# Antibody Fv mutations against the ribonuclease P protein component

The target is the ribonuclease P protein component from Actinomycetes.

Target sequence (residues named without a prefix): MLLPRVNRLRSSDEIREVVNKGKRISSKLATLHYLPAETNRFAIVVSKAVGGAVVRNQVKRRLRAVLSGQTTHSPSISGVVRVRPGANRMSYQQVDSQIVEILEQIR

Starting Fv (heavy chain H: and light chain L:, each numbered sequentially): VH: EVQLVESGGGLVQPGGSLRLSCAASGYTDDWYTINWVRQAPGKGLEWVGRIQLLSLSTQYSGKFKGRFTISADTSKNTAYLQMNSLRAEDTAVYYCARRDLGGKKLPVVWGQGTLVTVSS VL: DIQMTQSPSSLSASVGDRVTITCRSSQSLTAGDGNALLEWYQQKPGKAPKLLIYKASNLQSGVPSRFSGSGSGTDFTLTISSLQPEDFATYYCFQTSSKPATFGQGTKVEIK

Predicted complex (target, then binder):
Amino acid sequence: MLLPRVNRLRSSDEIREVVNKGKRISSKLATLHYLPAETNRFAIVVSKAVGGAVVRNQVKRRLRAVLSGQTTHSPSISGVVRVRPGANRMSYQQVDSQIVEILEQIR
Amino acid sequence: EVQLVESGGGLVQPGGSLRLSCAASGYTDDWYTINWVRQAPGKGLEWVGRIQLLSLSTQYSGKFKGRFTISADTSKNTAYLQMNSLRAEDTAVYYCARRDLGGKKLPVVWGQGTLVTVSS
Amino acid sequence: DIQMTQSPSSLSASVGDRVTITCRSSQSLTAGDGNALLEWYQQKPGKAPKLLIYKASNLQSGVPSRFSGSGSGTDFTLTISSLQPEDFATYYCFQTSSKPATFGQGTKVEIK
Repeated sequence: MLLPRVNRLRSSDEIREVVNKGKRISSKLATLHYLPAETNRFAIVVSKAVGGAVVRNQVKRRLRAVLSGQTTHSPSISGVVRVRPGANRMSYQQVDSQIVEILEQIR
Repeated sequence: EVQLVESGGGLVQPGGSLRLSCAASGYTDDWYTINWVRQAPGKGLEWVGRIQLLSLSTQYSGKFKGRFTISADTSKNTAYLQMNSLRAEDTAVYYCARRDLGGKKLPVVWGQGTLVTVSS
Repeated sequence: DIQMTQSPSSLSASVGDRVTITCRSSQSLTAGDGNALLEWYQQKPGKAPKLLIYKASNLQSGVPSRFSGSGSGTDFTLTISSLQPEDFATYYCFQTSSKPATFGQGTKVEIK
């Protein structure tokens, strides 16, 4: 299952605000930038350092699937997940555990 | 217990300016927003705008854009509403309210309000 | 802007009556988690508003159980199952689903 449209952070202005003004949590997988929000909404940023277009799209799809399990996380955030190189070599379970661990630090 | 106290209301002539303060006594968290809500005599509640205390970003009702500015000094646990070019229809009680964006259990705390009267 | 329309604008009722107030929004208030971002406030003359209901149906701590909220999408209801003397007040719905946040125009509940 992919991340529903209502849980996607889409506006470039909103993404920029989260990155510039938000708090940060980093892991081997990614850096999460986040701000408090009424509901959970996420954007995924995958740099060219991760791989070619096919690889980057595969990584995005996997993260959308993982984040679809986190739409009821409390407290709610607007989050930008900035993916590190090497994420394409992680299993679904490894990606899922890293996202859960990052989000659990938001209390 | 957290309390909010508005101050700075009073009588002002049309075209004048006034700055309202909303001081929090007790604990504040940068996950909250401070909202300004006004109520003209005999009328309903009207949301003016808010400031998010972590990002300091603001939102406004379109009716007040350009005349009213919200700011905060987090070191003083105080938010401000700067009102310029005041008109008779801005006469109201102005409340501040602290809201939890993140879904924590205590979503709203209100002040008691401060009266602004715009009249010759 | 989301317009919030309450019905009725005012009503007269007796102690013990069941009172129902509706709020209709100009677009859906459903958030991505499935909750509606709709609140109900009570306000008595000369006092600040008091939160009764959040996320359409959750009773705020310390609020009597005779108050309940229901509805989804664009249509919401506040119900007072047995009106008490202290419930004569004005009631407002409030949405935070879309920017800017907006109140309904209010419903005044008066003693008959």

All structures and binding outcomes described here are computed predictions, not assay results.

## H:W31Y/H:G102R

In the starting design, H:W31 of CDR-H1 rests against Y34, P36, P75, I77 and I106, while H:G102 of CDR-H3 shares a main-chain hydrogen bond with S76. Replacing them with tyrosine and arginine is strongly disfavored by the calculation. The variant cannot be placed reliably on the target, so its contacts are unknown. Tyrosine may cover the nonpolar patch less fully, or arginine may crowd a close backbone approach. The starting sequence remains the working design, the best so far and the basis for further mutations.

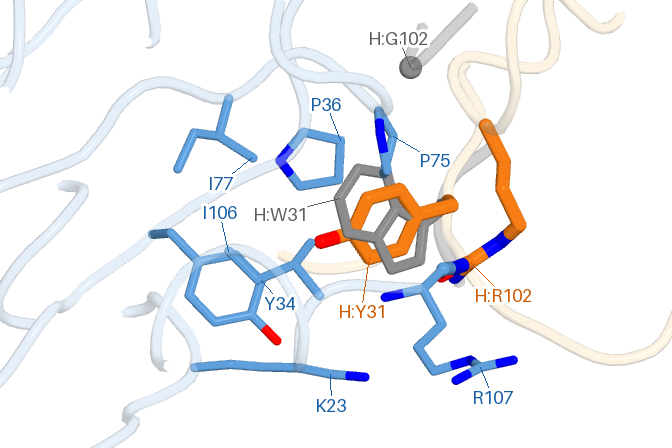
H:W31Y/H:G102R, with old side chains in gray, new ones in orange, and target residues K23, Y34, P36, P75, I77, I106 and R107 in blue. Dashes in these pictures mark polar contacts in a single prediction; the text counts only contacts that most of the models share.

## H:Q52F/H:L54I

Both mutations fall in CDR-H2, where H:Q52 touches P36 and H:L54 lies across K23, L35 and P36. The result is a large predicted loss, and neither is kept. No dependable binding geometry emerges. A bulky phenyl ring or isoleucine's branch near the backbone could fit poorly against this target strand, but the effects cannot be separated.

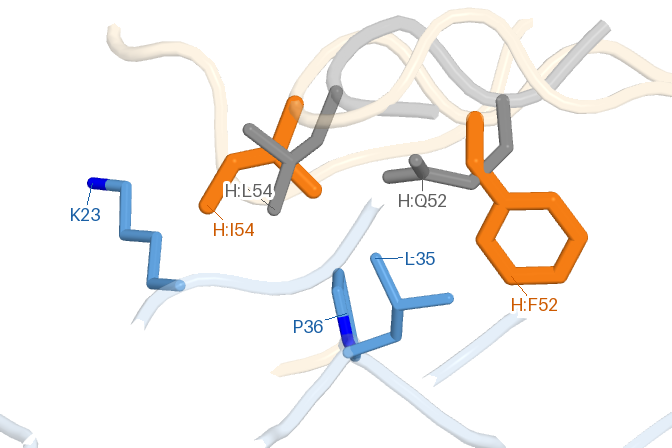
H:Q52F/H:L54I beside target residues K23, L35 and P36.

## H:S55Q/L:D33W

H:S55 in CDR-H2 contacts K21 and L35, and L:D33 in CDR-L1 only grazes T39, T71 and T72. With glutamine and tryptophan in their places, the design is much less likely to bind, by the model, and is set aside. Its position on the target is uncertain. Both side chains grow, so one or both may exceed the available space.

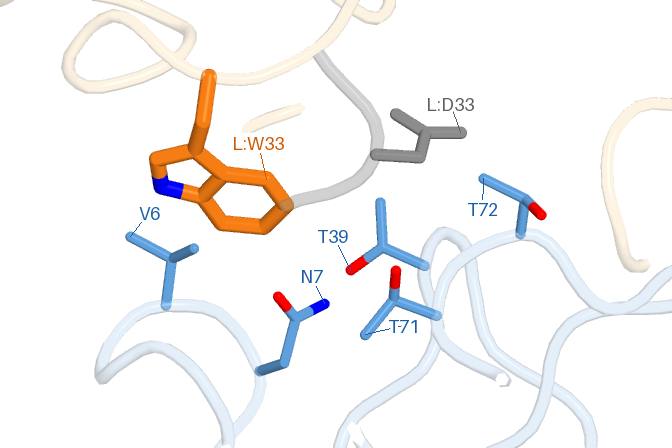
L:D33W, with the variant overlaid on the earlier design's pose, near target residues V6, N7, T39, T71 and T72.

## L:T30D

This mutation puts a negative charge at a CDR-L1 threonine that has no lasting contact with the target. It brings a predicted gain, and the variant becomes the working design. The aspartate does not engage the target either, but the neighboring L:A31 backbone now hydrogen-bonds to N7 and T39, and L:D33 settles against T72. Elsewhere, the salt bridge from H:D30 to K23 is lost. The benefit is probably indirect, arising from a better placement of CDR-L1.

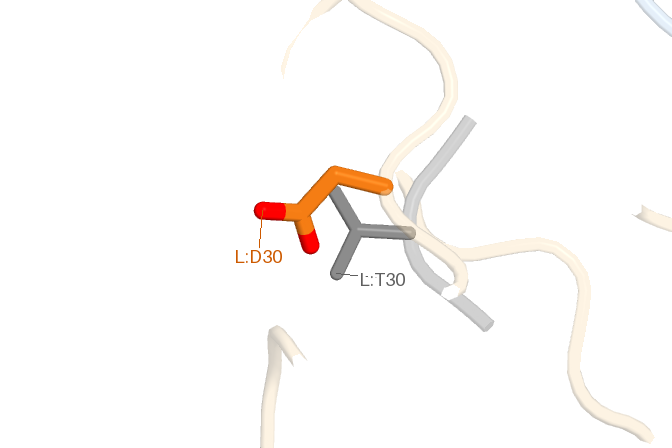
L:T30D, with no target residue near enough to be shown.

## H:L101M/L:L37F

H:L101 in CDR-H3 lies along P36, A37 and E38, and L:L37 in CDR-L1 meets E38 and T39. The calculation strongly disfavors exchanging these leucines for methionine and phenylalanine, so both leucines stay. Phenylalanine keeps the same partners, but methionine loses E38. Although H:W31 gains contact with R107, H:S55 leaves L35 and the L:A31 hydrogen bonds disappear. A longer or bulkier side chain may push the binder out of alignment with this target loop.

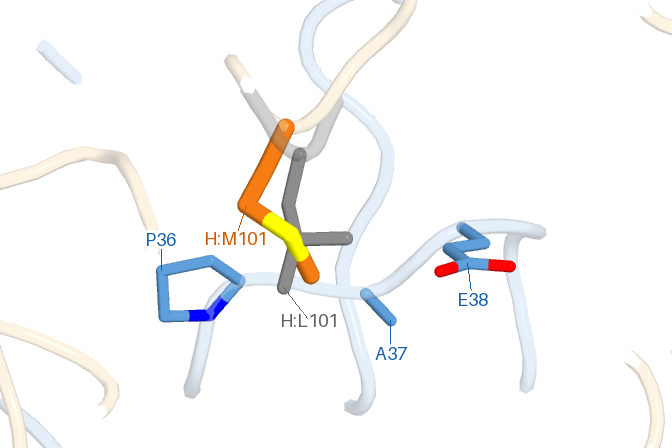
H:L101M alongside target residues P36, A37 and E38.

## L:A101R

Arginine here replaces a CDR-L3 alanine that makes no consistent target contact. The model rates this design less likely to bind, and it is not carried forward. The arginine merely brushes E38, while H:R50 loses its salt bridge and L:T96 its hydrogen bond to that glutamate. The H:G102 bond to S76 also goes, although the L:S97 backbone gains one to R41. The added positive side chain appears to disturb the existing partners of E38 without replacing them.

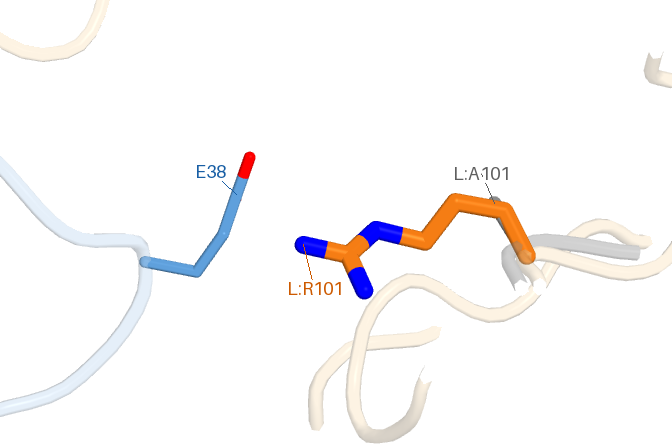
L:A101R and target residue E38.

## H:D100R/L:S97Y

Neither H:D100 in CDR-H3 nor L:S97 in CDR-L3 touches the target persistently. Reversing the charge of the first and placing tyrosine at the second is favored by the calculation, and both mutations join L:T30D in the working design.

L:Y97 hydrogen-bonds to R41 through its backbone, whereas H:R100 has no stable target partner. H:D30 regains its salt bridge to K23 and the H:G102 backbone bonds further with S76, while H:R99 loses a salt bridge to E38. The new interactions involve backbone atoms or unchanged residues, suggesting better-positioned loops, but this design cannot assign the gain to either mutation.

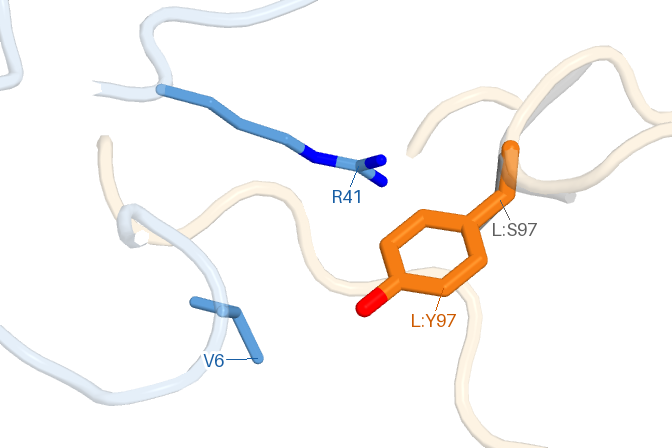
L:S97Y with target residues V6 and R41.

## H:L54A/L:A31D

H:L54 covers K23, L35 and P36, and the L:A31 backbone bonds to N7 and T39. Shortening the leucine to alanine while introducing aspartate at L:A31 gives a predicted loss, leaving the working design unchanged. H:A54 reaches only P36, and L:D31 keeps the bond to T39 but not N7. H:Q52 trades its packing against P36 for a hydrogen bond to that residue's backbone. Reduced nonpolar coverage and a looser CDR-L1 are both plausible causes.

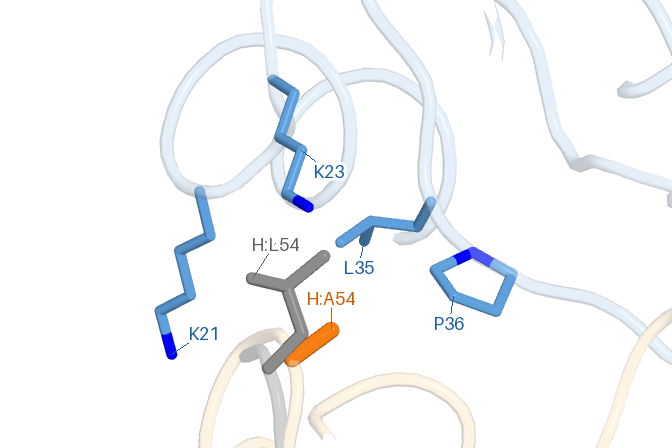
H:L54A facing target residues K21, K23, L35 and P36.

## H:R100S

The arginine at H:R100, which has no regular target contact, is changed to serine. A large predicted loss follows, and arginine is retained. Serine likewise finds no partner, but H:Q52 slips off P36 and H:G102 loses its added bond to S76. H:K104 moves from S74 to P75 and the backbone of R107. Arginine therefore matters relative to serine, perhaps by shaping CDR-H3, although this does not establish its share of the earlier gain over aspartate.

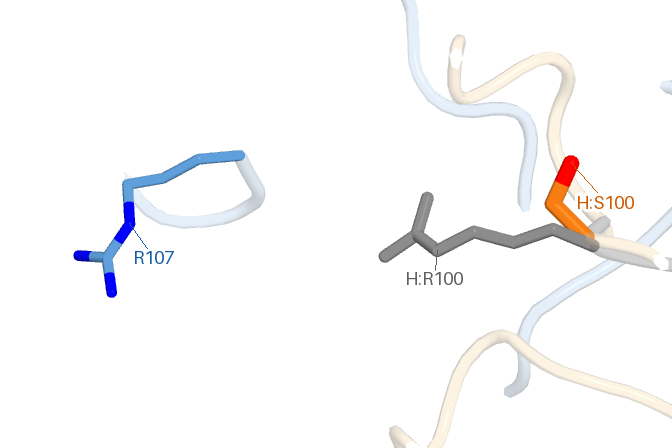
H:R100S shown with target residue R107.

## L:P100Q

Glutamine replaces a CDR-L3 proline that makes no sustained contact with the target. The prediction is essentially unchanged, and the working design keeps proline. Glutamine also stays unengaged. Salt bridges form from H:R99 to E38 and from L:K99 to E14, while the H:R50 bridge to E38, the added H:G102 bond to S76 and the L:Y97 bond to R41 disappear. These exchanges may roughly cancel.

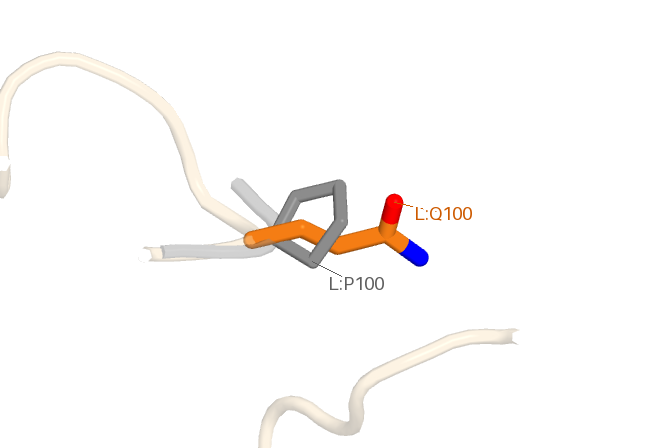
L:P100Q, with no target residue within drawing distance.

## H:W31F/H:L101A

H:W31 sits against P36, P75, I77 and I106, and H:L101 spans P36 to E38. Reducing them to phenylalanine and alanine is disfavored by the calculation, and the pair is dropped. Phenylalanine misses I77, and alanine retains only E38. Backbone bonds from H:G102 to A37 and from L:Y97 to R41 are lost, although H:R99 pairs with E38 and the H:K104 backbone with S74. The smaller side chains probably leave the surface around P36 less well covered.

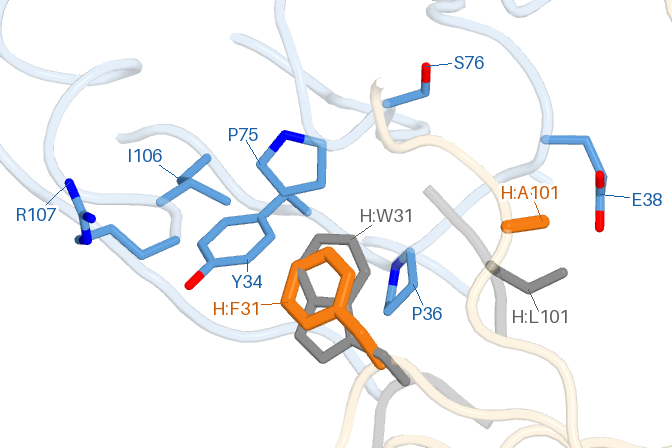
H:W31F/H:L101A among target residues Y34, P36, E38, P75, S76, I106 and R107.

## H:D29G/H:L54I

H:D29 in CDR-H1 has no settled target contact, whereas H:L54 meets K23, L35 and P36. With glycine and isoleucine substituted, binding is less likely by the model, and neither mutation is adopted. Neither new residue holds a target contact, and H:Q52 no longer rests on P36. Isoleucine matches leucine in size, so its lost contacts suggest that shape matters here, though added flexibility from glycine may contribute.

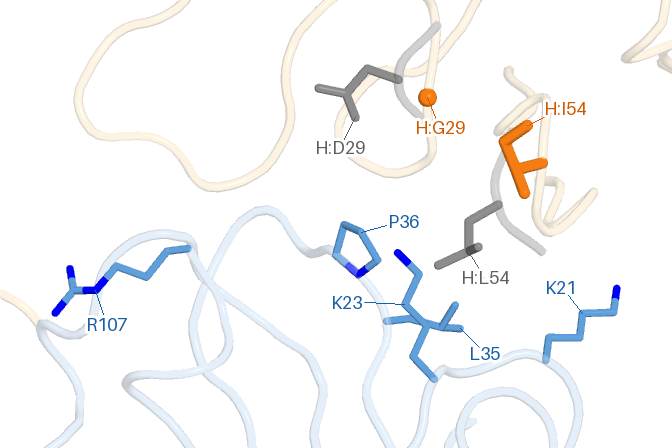
H:D29G/H:L54I with target residues K21, K23, L35, P36 and R107.

## H:S57G

This mutation removes the CDR-H2 serine side chain that hydrogen-bonds to E17 on a target helix. The calculation shows no clear preference, so serine stays. Glycine scarcely reaches E17, but H:S55 takes up a hydrogen bond to it, and L:A31 adds packing against T39. The nearby serine seems able to compensate.

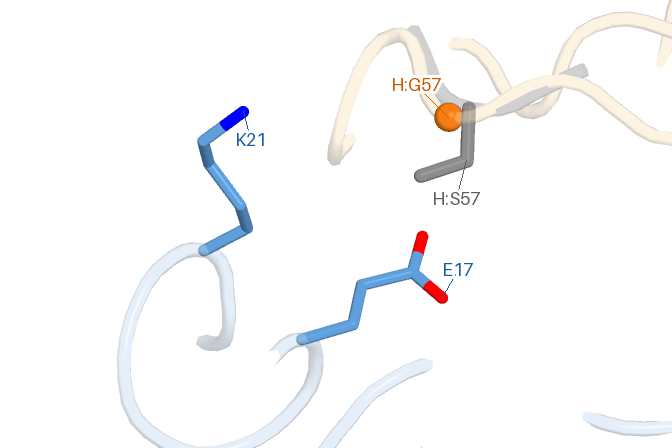
H:S57G near target residues E17 and K21.

## H:D30L/L:L37F

H:D30 in CDR-H1 forms the salt bridge to K23, and L:L37 lies against E38 and T39. Substituting leucine and phenylalanine produces a large predicted loss, and the working design stands. H:L30 cannot pair with the lysine and only skims P36. L:F37 preserves the leucine's contacts, but L:A31 loses its bond to T39. That bond disappears in both designs containing L:L37F, hinting that the ring displaces CDR-L1, though the missing charge pair may also be costly.

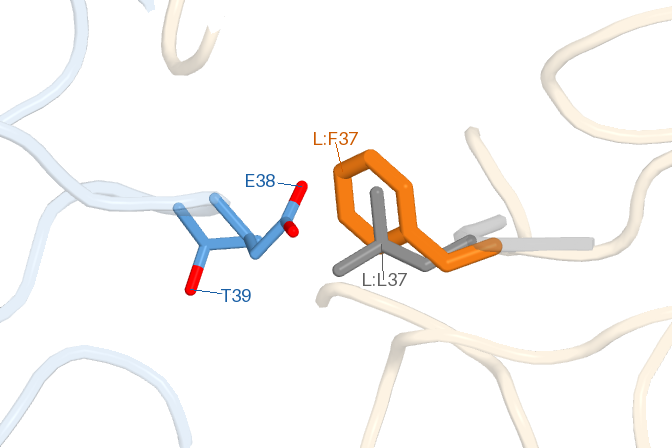
L:L37F next to target residues E38 and T39.

## H:R99W/L:A31V

H:R99 in CDR-H3 has no persistent target partner in the working design, while L:A31 bonds through its backbone to N7 and T39. Tryptophan and valine at these sites are strongly disfavored by the calculation and are discarded. Tryptophan makes only glancing contact with E38, and valine touches T39 without the backbone bonds. H:Q52 also parts from P36, and H:K104 from S74. Extra bulk at either site may prevent the close approach these contacts require.

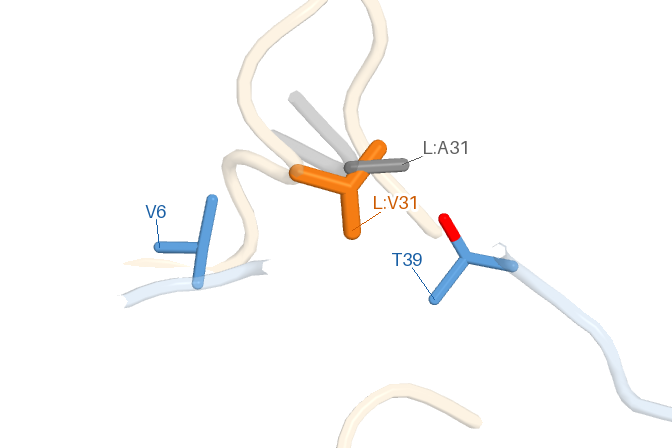
L:A31V beside target residues V6 and T39.

## H:L101V/H:G102S

H:L101 contacts P36, A37 and E38, and H:G102 pairs with the main chain of A37 and S76. Changing them to valine and serine yields a predicted loss, and neither is kept. Valine retains the same partners, while serine bonds to the A37 and S76 backbones through its side chain and presses against P75 and S76. Meanwhile, H:K104 loses S74, and T39 loses its bond to L:A31 and its packing with L:L37. A side chain inserted where backbones had met may shift the surrounding loops, although valine's branching could also contribute.

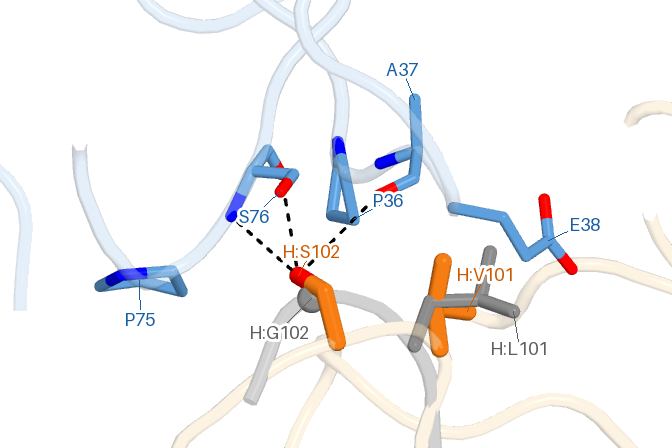
H:L101V/H:G102S with target residues P36, A37, E38, P75 and S76.

## The final design: H:D100R/L:T30D/L:S97Y

The best design overall carries H:D100R/L:T30D/L:S97Y. It shows a large predicted gain over the start, and its interface is modelled with confidence.

Final sequence: VH: EVQLVESGGGLVQPGGSLRLSCAASGYTDDWYTINWVRQAPGKGLEWVGRIQLLSLSTQYSGKFKGRFTISADTSKNTAYLQMNSLRAEDTAVYYCARRRLGGKKLPVVWGQGTLVTVSS VL: DIQMTQSPSSLSASVGDRVTITCRSSQSLDAGDGNALLEWYQQKPGKAPKLLIYKASNLQSGVPSRFSGSGSGTDFTLTISSLQPEDFATYYCFQTYSKPATFGQGTKVEIK

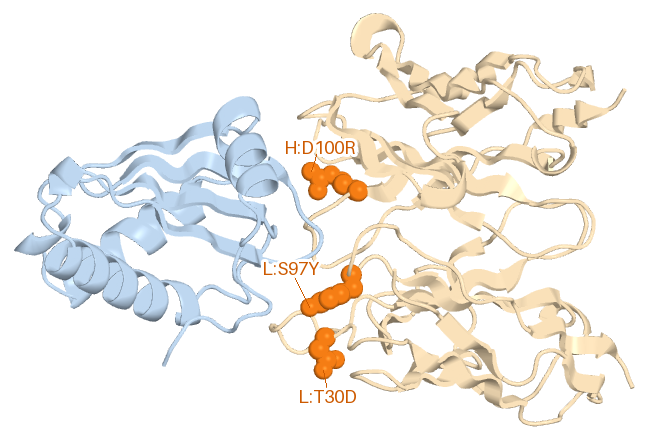
The whole final complex, with the target in pale blue, the binder in pale orange and the side chains of H:D100R/L:T30D/L:S97Y as orange spheres.

## What the predictions favor for this target

The predictions favor closely fitted nonpolar side chains around target P36: tryptophan at H:W31, which also reaches P75, I77 and I106, and leucines at H:L54 and H:L101. H:Q52 adds packing on P36, and leucine at L:L37 extends the coverage to E38 and T39. Opposite charges border this region, with H:D30 paired to K23 and H:R50 to E38. Small residues are preferred at H:G102, whose backbone meets A37 and S76, and at L:A31, whose backbone meets N7 and T39.

The favored mutations appear to support this interface indirectly. They place aspartate at L:D30 and arginine at H:R100, together with tyrosine at L:Y97, whose separate contribution is untested. H:S57G and L:P100Q are tolerated without predicted benefit.

The calculations argue against shrinking or reshaping the central nonpolar residues, enlarging residues at the backbone contacts, replacing H:R100 with serine, or adding arginine at L:A101 beside the already partnered E38. Most disfavored mutations occur in pairs, so the case for preserving this overall arrangement is firmer than the case against any one member of a pair.